User: The target is the Gamma-glutamylcyclotransferase AIG2-like domain-containing protein.

Target sequence: MQTVFVYGTLRAGEVNDIREAAARNEIAEPNLLGTATVRGHLFDFGAYPGLVADEQGVDVIGDVYEIDDELVAVLDEIEAVFPGVEGRFLAREVMVKVDDNVVNCRFYPVTPHAAKGLPEIKSGDWVQYRTTR

Starting binder: QYSEEEKELILRVQDLIDRNIERLRTEEDLRRLLRENGVENPEIIRRLTKMWKNMRRILEAEERRRRR

In silico complex, binder last:
Amino acid sequence: MQTVFVYGTLRAGEVNDIREAAARNEIAEPNLLGTATVRGHLFDFGAYPGLVADEQGVDVIGDVYEIDDELVAVLDEIEAVFPGVEGRFLAREVMVKVDDNVVNCRFYPVTPHAAKGLPEIKSGDWVQYRTTR
Amino acid sequence: QYSEEEKELILRVQDLIDRNIERLRTEEDLRRLLRENGVENPEIIRRLTKMWKNMRRILEAEERRRRR
Repeated sequence: MQTVFVYGTLRAGEVNDIREAAARNEIAEPNLLGTATVRGHLFDFGAYPGLVADEQGVDVIGDVYEIDDELVAVLDEIEAVFPGVEGRFLAREVMVKVDDNVVNCRFYPVTPHAAKGLPEIKSGDWVQYRTTR
Repeated sequence: QYSEEEKELILRVQDLIDRNIERLRTEEDLRRLLRENGVENPEIIRRLTKMWKNMRRILEAEERRRRR
């Protein structure tokens, strides 16, 4: 079991909902622990967002799931993460607070270079931004 | 592990897929792009194909939402 923070298309009800990704791959259903925030800057890549992690940014809202280890490989492939290659998305870890618990989560930030010149989602909330634009 | 040459190829081809995603409509379109750029490593092909499939699914879902 591992814990993941998802802030974009993998969120509940979004086009790439992590629960649907697990079902498509015949992997155990993810367990939603709650919502949390990660400090940073959220950018609009068109059909999906990208988070540049930064303690001096805003609270970026996401869902926290406990997932089967098998799903980690699927998520890395969804985010096009290649081991040892620093492309558009990275695989990293961050401590987040869910209710009264601090949890170490895998998440997929983007590089600052990839986000350069793109519109910022100042609210830090992809779901609200997508539904109101 | 990817060689330095393979890492550079991955970065270049990821960018090409991003820039051309709207015209890469079929798996054959993608495979032609990969062949033209000398992508031969089966694991790299597999990962880039999954990247393309996910991008297509997201793009097509967004296109459906924008049609009224």

Every statement about binding here is inferred from predicted structures, with nothing measured.

In the first round, what happens when the binder takes Gln14 to Leu and Lys50 to Arg?

Model: The modelled interface improves. In the binder's first helix, Leu14 gives up glutamine's hydrogen bond to the backbone of target Ala80 but still rests against target Phe82, a natural partner for a nonpolar side chain. In the third helix, Arg50 keeps lysine's salt bridge to target Glu77. Either edit could be responsible, and both enter the reference, the best design so far.

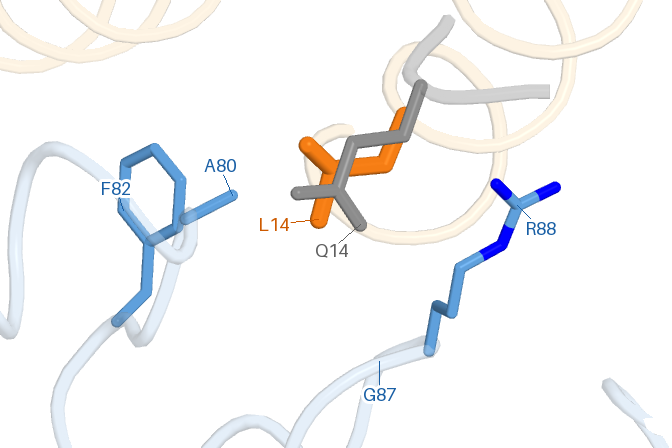
Gln14 to Leu near target Ala80 and Phe82, with the old side chain gray, the new one orange and target residues blue. Only one of the repeated predictions is pictured each time, with dashes for its possible hydrogen bonds; a bond that most other predictions lack is treated as absent in the text.

User: What about Ile10 to Tyr with Arg47 to Lys?

Model: The calculation strongly disfavors the pair and cannot place the binder reliably. In the reference, Ile10 lies against target Phe82 and Val85, while Arg47 contacts target Glu77 and Phe82 and hydrogen-bonds to the Val81 backbone. Tyrosine may be too bulky, or lysine a poor substitute for arginine's broad guanidinium group. Neither edit is kept.

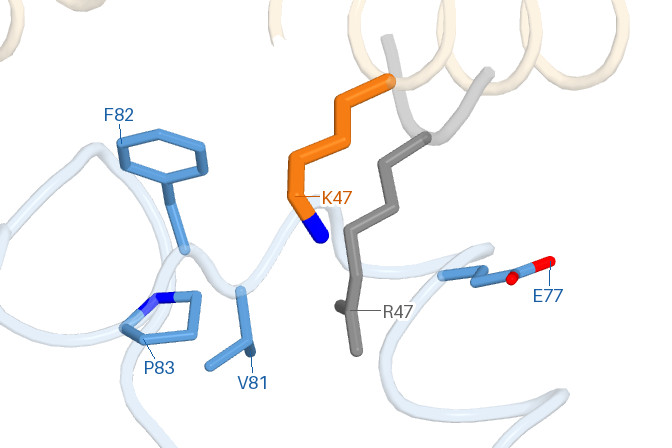
Arg47 to Lys, with target Glu77, Val81 and Phe82.

User: And Ile44 to Tyr with Arg57 to Asp?

Model: The modelled interface deteriorates sharply, again leaving the binder's position uncertain, so the reference stands. Ile44 only grazes target Phe82 in the reference, and Arg57 leans against target Arg24 despite their like charges. An acid might seem a better partner there, but without a dependable structure neither edit's role can be traced.

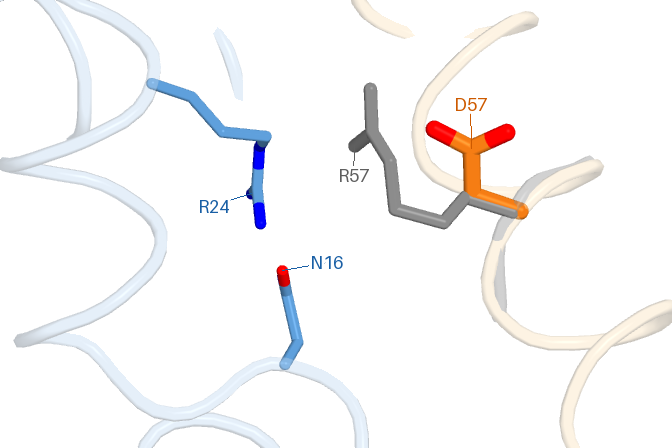
Arg57 to Asp, with target Asn16 and Arg24.

User: How do Asp18 to Glu and Arg65 to Leu fare?

Model: This design is predicted to bind more tightly and becomes the reference. The longer Glu18 keeps the salt bridge to target Arg88 and now also lies against that side chain. Near the end of the third helix, Leu65 removes a positive charge beside target Arg130 and only brushes that residue and target Val15. Closer contact and reduced repulsion are both plausible contributors.

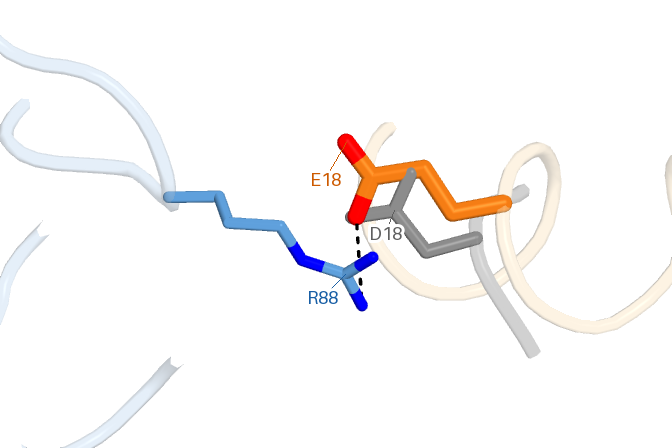
Asp18 to Glu beside target Arg88.

User: What comes of Glu18 to Asp with Met51 to Arg?

Model: The pair is predicted to be deleterious and is dropped. Asp18 retains the contact and salt bridge with target Arg88. Arg51 touches target Ala80, as methionine does, and adds hydrogen bonds to target Tyr48 and the Ile78 backbone, but it also brings positive charge close to Arg88. That repulsion may outweigh the new bonds, though the shorter acid could also matter.

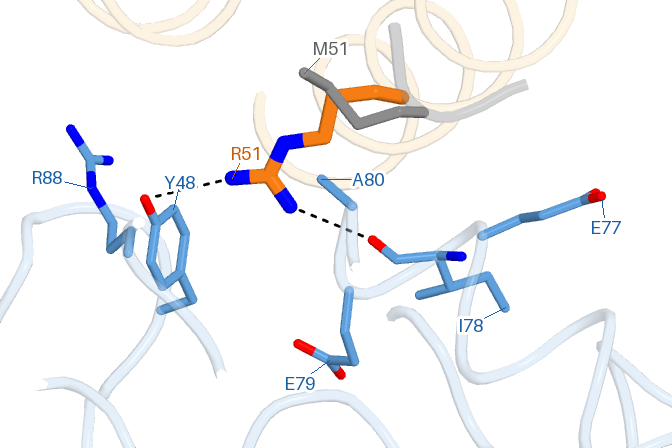
Met51 to Arg, with target Tyr48, Ile78, Ala80 and Arg88.

User: What does Ala61 to Val do alone?

Model: Binding is predicted to be weaker, so alanine stays. Both side chains meet target Val15. With valine, binder Arg57 gains a hydrogen bond to target Asn16, but binder Ile58 loses touch with target Thr9 and Asn16. The branched side chain may nudge this stretch of helix out of its fit.

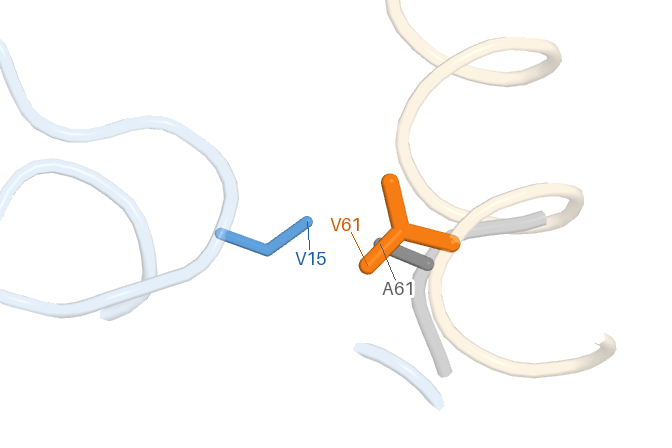
Ala61 to Val beside target Val15.

User: And Leu14 to Arg?

Model: It is heavily disfavored by the calculation, which finds no trustworthy arrangement for the complex. Leu14 sits against target Ala80 and Phe82, and a long, charged side chain probably suits that nonpolar patch poorly. The reference keeps leucine.

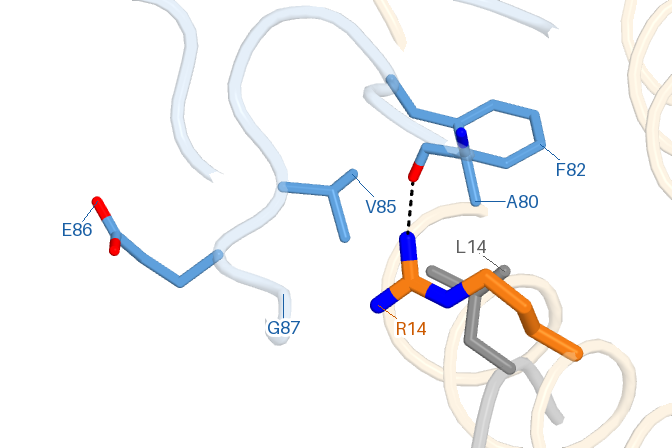
Leu14 to Arg, with target Ala80, Phe82 and Val85.

User: What happens with Arg46 to Glu and Leu65 to Arg?

Model: The modelled interface deteriorates, and both edits are discarded. Arg46 forms a salt bridge with target Glu77, whereas Glu46 makes no lasting target contact. Arg65 puts positive charge back beside target Arg130, and binder Arg50 also loses a hydrogen bond to target Asn25. Both edits look electrostatically unfavorable, but their shares cannot be separated.

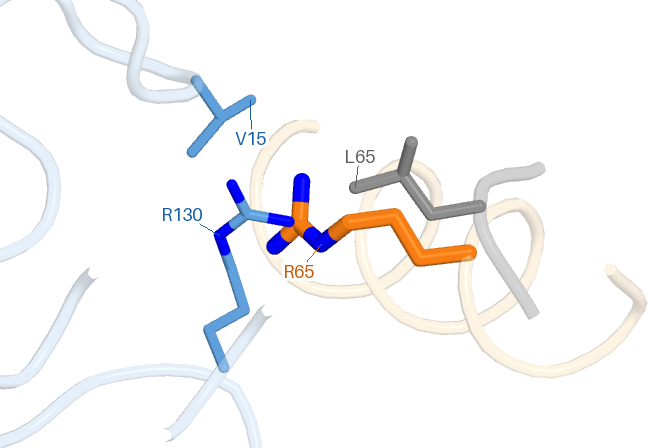
Leu65 to Arg, with target Val15 and Arg130.

User: How about Arg57 to Glu with Leu65 to Ile?

Model: Predicted binding is much weaker, so the reference is unchanged. Glu57 loses arginine's contact with target Arg24 and forms no stable salt bridge in return. Ile65 still skims target Arg130 but no longer Val15. Both designs with an acid at binder position 57 fare badly, hinting that arginine's contact matters more than the charge repulsion, although each carries another edit.

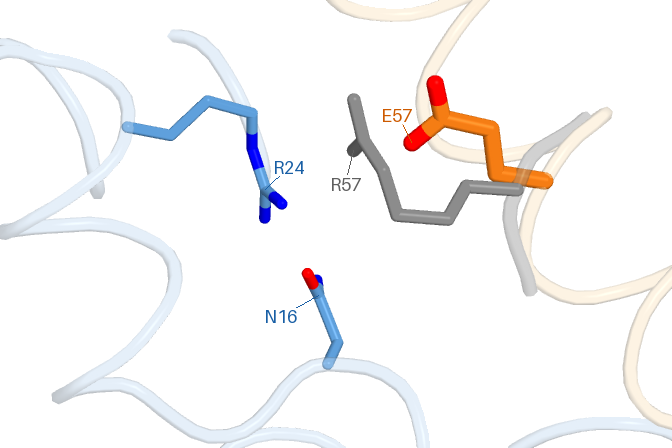
Arg57 to Glu, with target Asn16 and Arg24.

User: What is the effect of Glu62 to Asp?

Model: The modelled interface improves greatly, making this the new reference. Aspartate keeps glutamate's contact with target Ala47 and its salt bridge to target Arg133, so the differences appear elsewhere. Binder Arg66 gains a hydrogen bond to the backbone of target Gly46, binder Leu65 settles against target Arg130, and binder Arg50 reaches target Val74. The shorter acid may let the third helix sit closer.

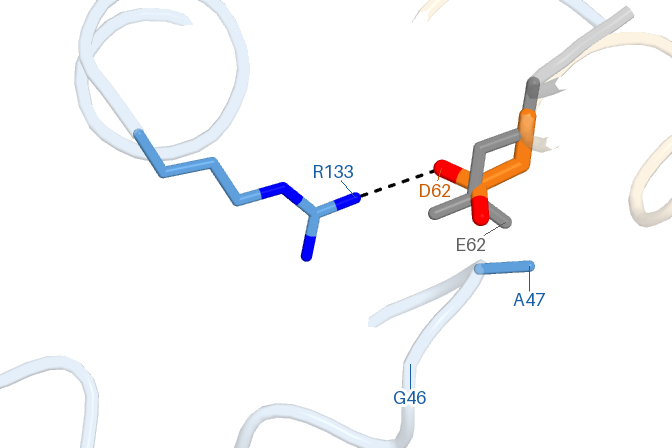
Glu62 to Asp, with target Gly46, Ala47 and Arg133.

User: What about Arg50 to Lys with Asp62 to Ala?

Model: The calculation disfavors them, and neither is carried forward. Lys50 keeps the salt bridge to target Glu77 but lacks arginine's hydrogen bond to target Asn25 and its contacts with Val74 and Ile78. Ala62 cannot pair with target Arg133 and hardly reaches Ala47. The hydrogen bond from binder Arg66 disappears too, so the cost may be spread along the helix.

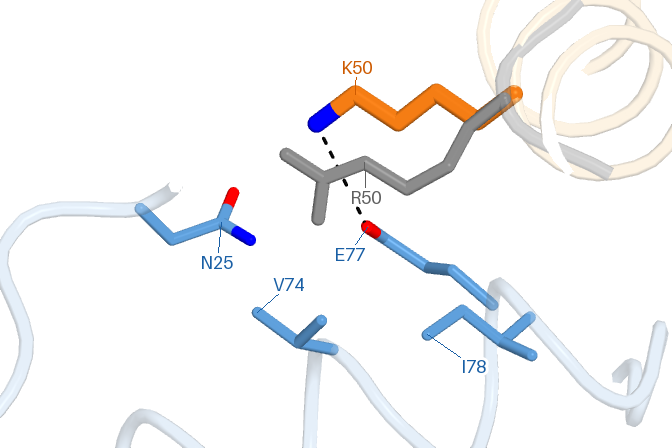
Arg50 to Lys, with target Asn25, Val74, Glu77 and Ile78.

User: And Ile10 to Ala with Ile58 to Leu?

Model: Together they are predicted to be highly deleterious, and both isoleucines stay. Ala10 still touches target Phe82 but loses Val85, and contacts shift along the first helix, with binder Leu14 leaving Phe82. Leu58 keeps target Thr9 but trades Asn16 and Ala47 for Val15. Lost bulk at one site or altered branching at the other could spoil the fit.

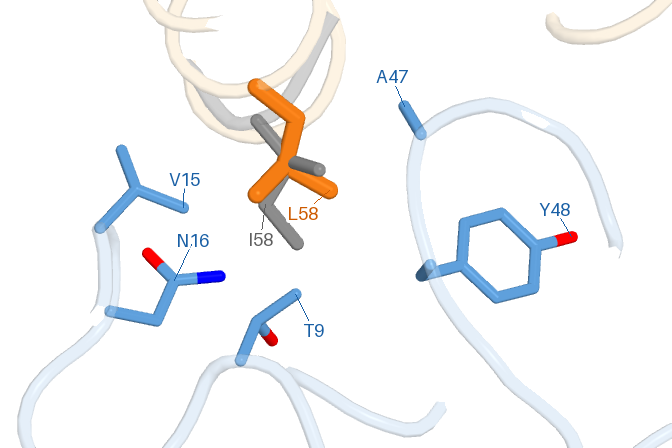
Ile58 to Leu, with target Thr9, Val15, Asn16 and Ala47.

User: What does Ile58 to His do by itself?

Model: The design is predicted to bind far more weakly and is set aside. Histidine touches target Thr9, Val15 and Tyr48, giving up isoleucine's contacts with Asn16 and Ala47. Farther along the helix, binder Arg46 loses its salt bridge to target Glu77, and binder Arg47 its hydrogen bond to target Val81. A flat, polar ring seems to disturb how the whole helix sits.

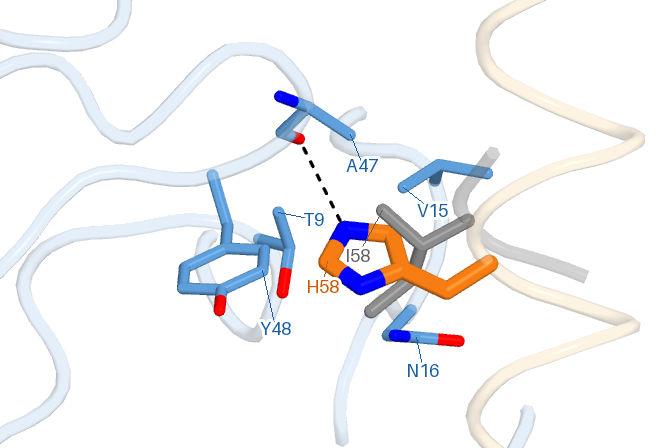
Ile58 to His, with target Thr9, Val15, Asn16, Ala47 and Tyr48.

User: How do Arg50 to Lys and Asp62 to Glu fare?

Model: A steep deterioration of the modelled interface leaves the reference in place. Lys50 again holds only target Glu77. Glu62 preserves the contact with target Ala47 and the salt bridge to Arg133, yet the contacts that binder Leu65 and Arg66 gained with aspartate vanish. The same lysine costs less alongside Ala62, which suggests that side-chain length at position 62 matters as well as charge.

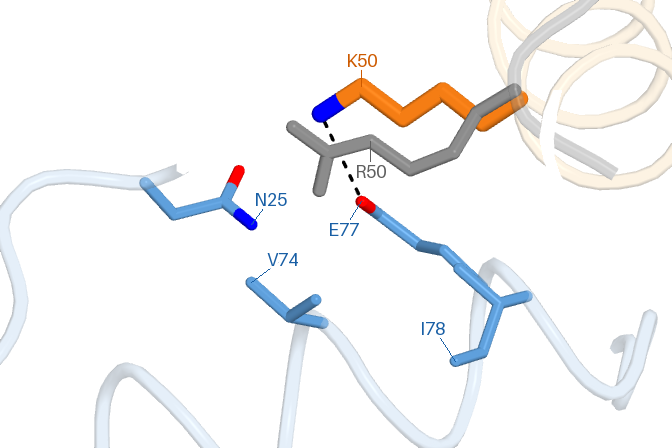
Arg50 to Lys among target Asn25, Val74, Glu77 and Ile78.

User: What follows from Glu18 to Asp with Asp62 to Gln?

Model: The pair is strongly disfavored by the calculation and is not kept. Asp18 maintains the salt bridge to target Arg88 with less side-chain contact. Gln62 touches target Val15 and hydrogen-bonds to the Ala47 backbone, but has no charge to pair with Arg133. The binder contacts gained with Asp62 disappear, consistent with a preference for a short acid, though Asp18 may contribute.

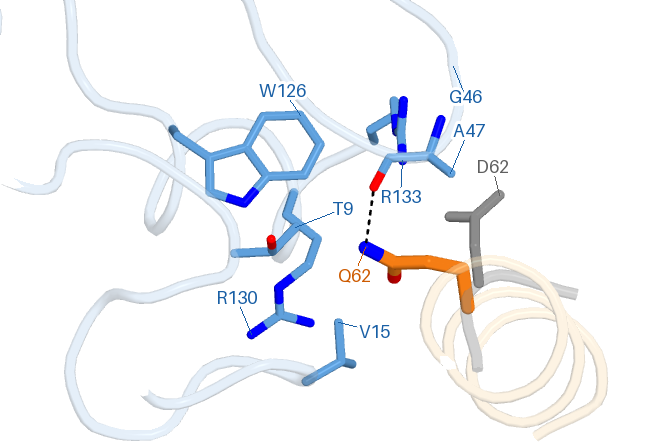
Asp62 to Gln, with target Val15, Ala47 and Arg133.

User: And Leu11 to Ala with Arg66 to Tyr?

Model: Weaker binding is predicted, so the reference holds. Ala11 retains only a trace of leucine's contact with target Val85. Tyr66 removes a like charge near target Arg133, but forfeits the hydrogen bond to the Gly46 backbone and merely grazes Arg130 and Arg133. Either loss might outweigh the reduced repulsion.

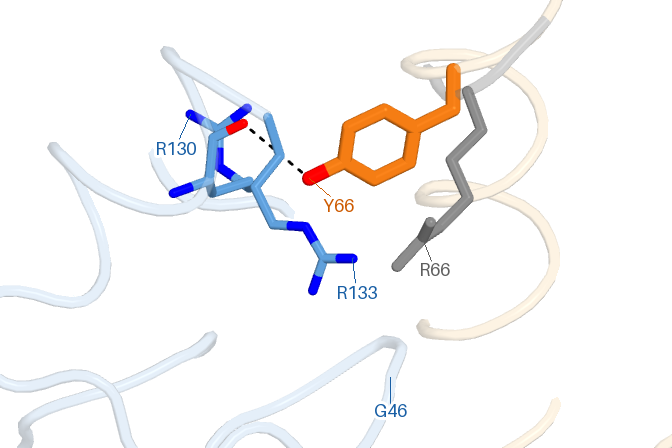
Arg66 to Tyr, with target Gly46, Arg130 and Arg133.

User: Which design is best overall?

Model: The one carrying Gln14 to Leu, Asp18 to Glu, Lys50 to Arg, Glu62 to Asp and Arg65 to Leu. Its interface is confidently modelled, and it is predicted to bind much more tightly than the starting binder.

Final sequence: QYSEEEKELILRVLDLIERNIERLRTEEDLRRLLRENGVENPEIIRRLTRMWKNMRRILEADERLRRR

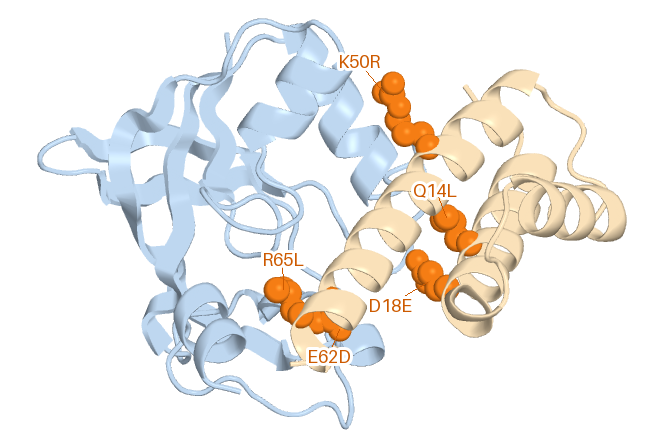
The whole final complex, with the target pale blue, the binder pale orange and side chains that differ from the start as orange spheres.

User: What does this target want from a binder?

Model: The predictions favor nonpolar side chains, binder Ile10, Leu11 and Leu14, against the target loop bearing Ala80, Phe82 and Val85, with Glu18 pairing with target Arg88. Along the third helix, they favor binder Arg46, Arg47 and Arg50 around target Glu77, Ile58 against target Thr9, Asn16 and Ala47, and a small Ala61 beside target Val15. The clearest gain comes from a short acid, binder Asp62, facing target Arg133, accompanied by Leu65 on target Arg130 and Arg66 bonding to the target Gly46 backbone.

Single edits argue against arginine at binder position 14, histidine at 58, valine at 61 and glutamate at 62. Paired edits, which give less certain evidence, caution against acids at 46 or 57, arginine at 51 or 65, and smaller side chains at 10 or 11.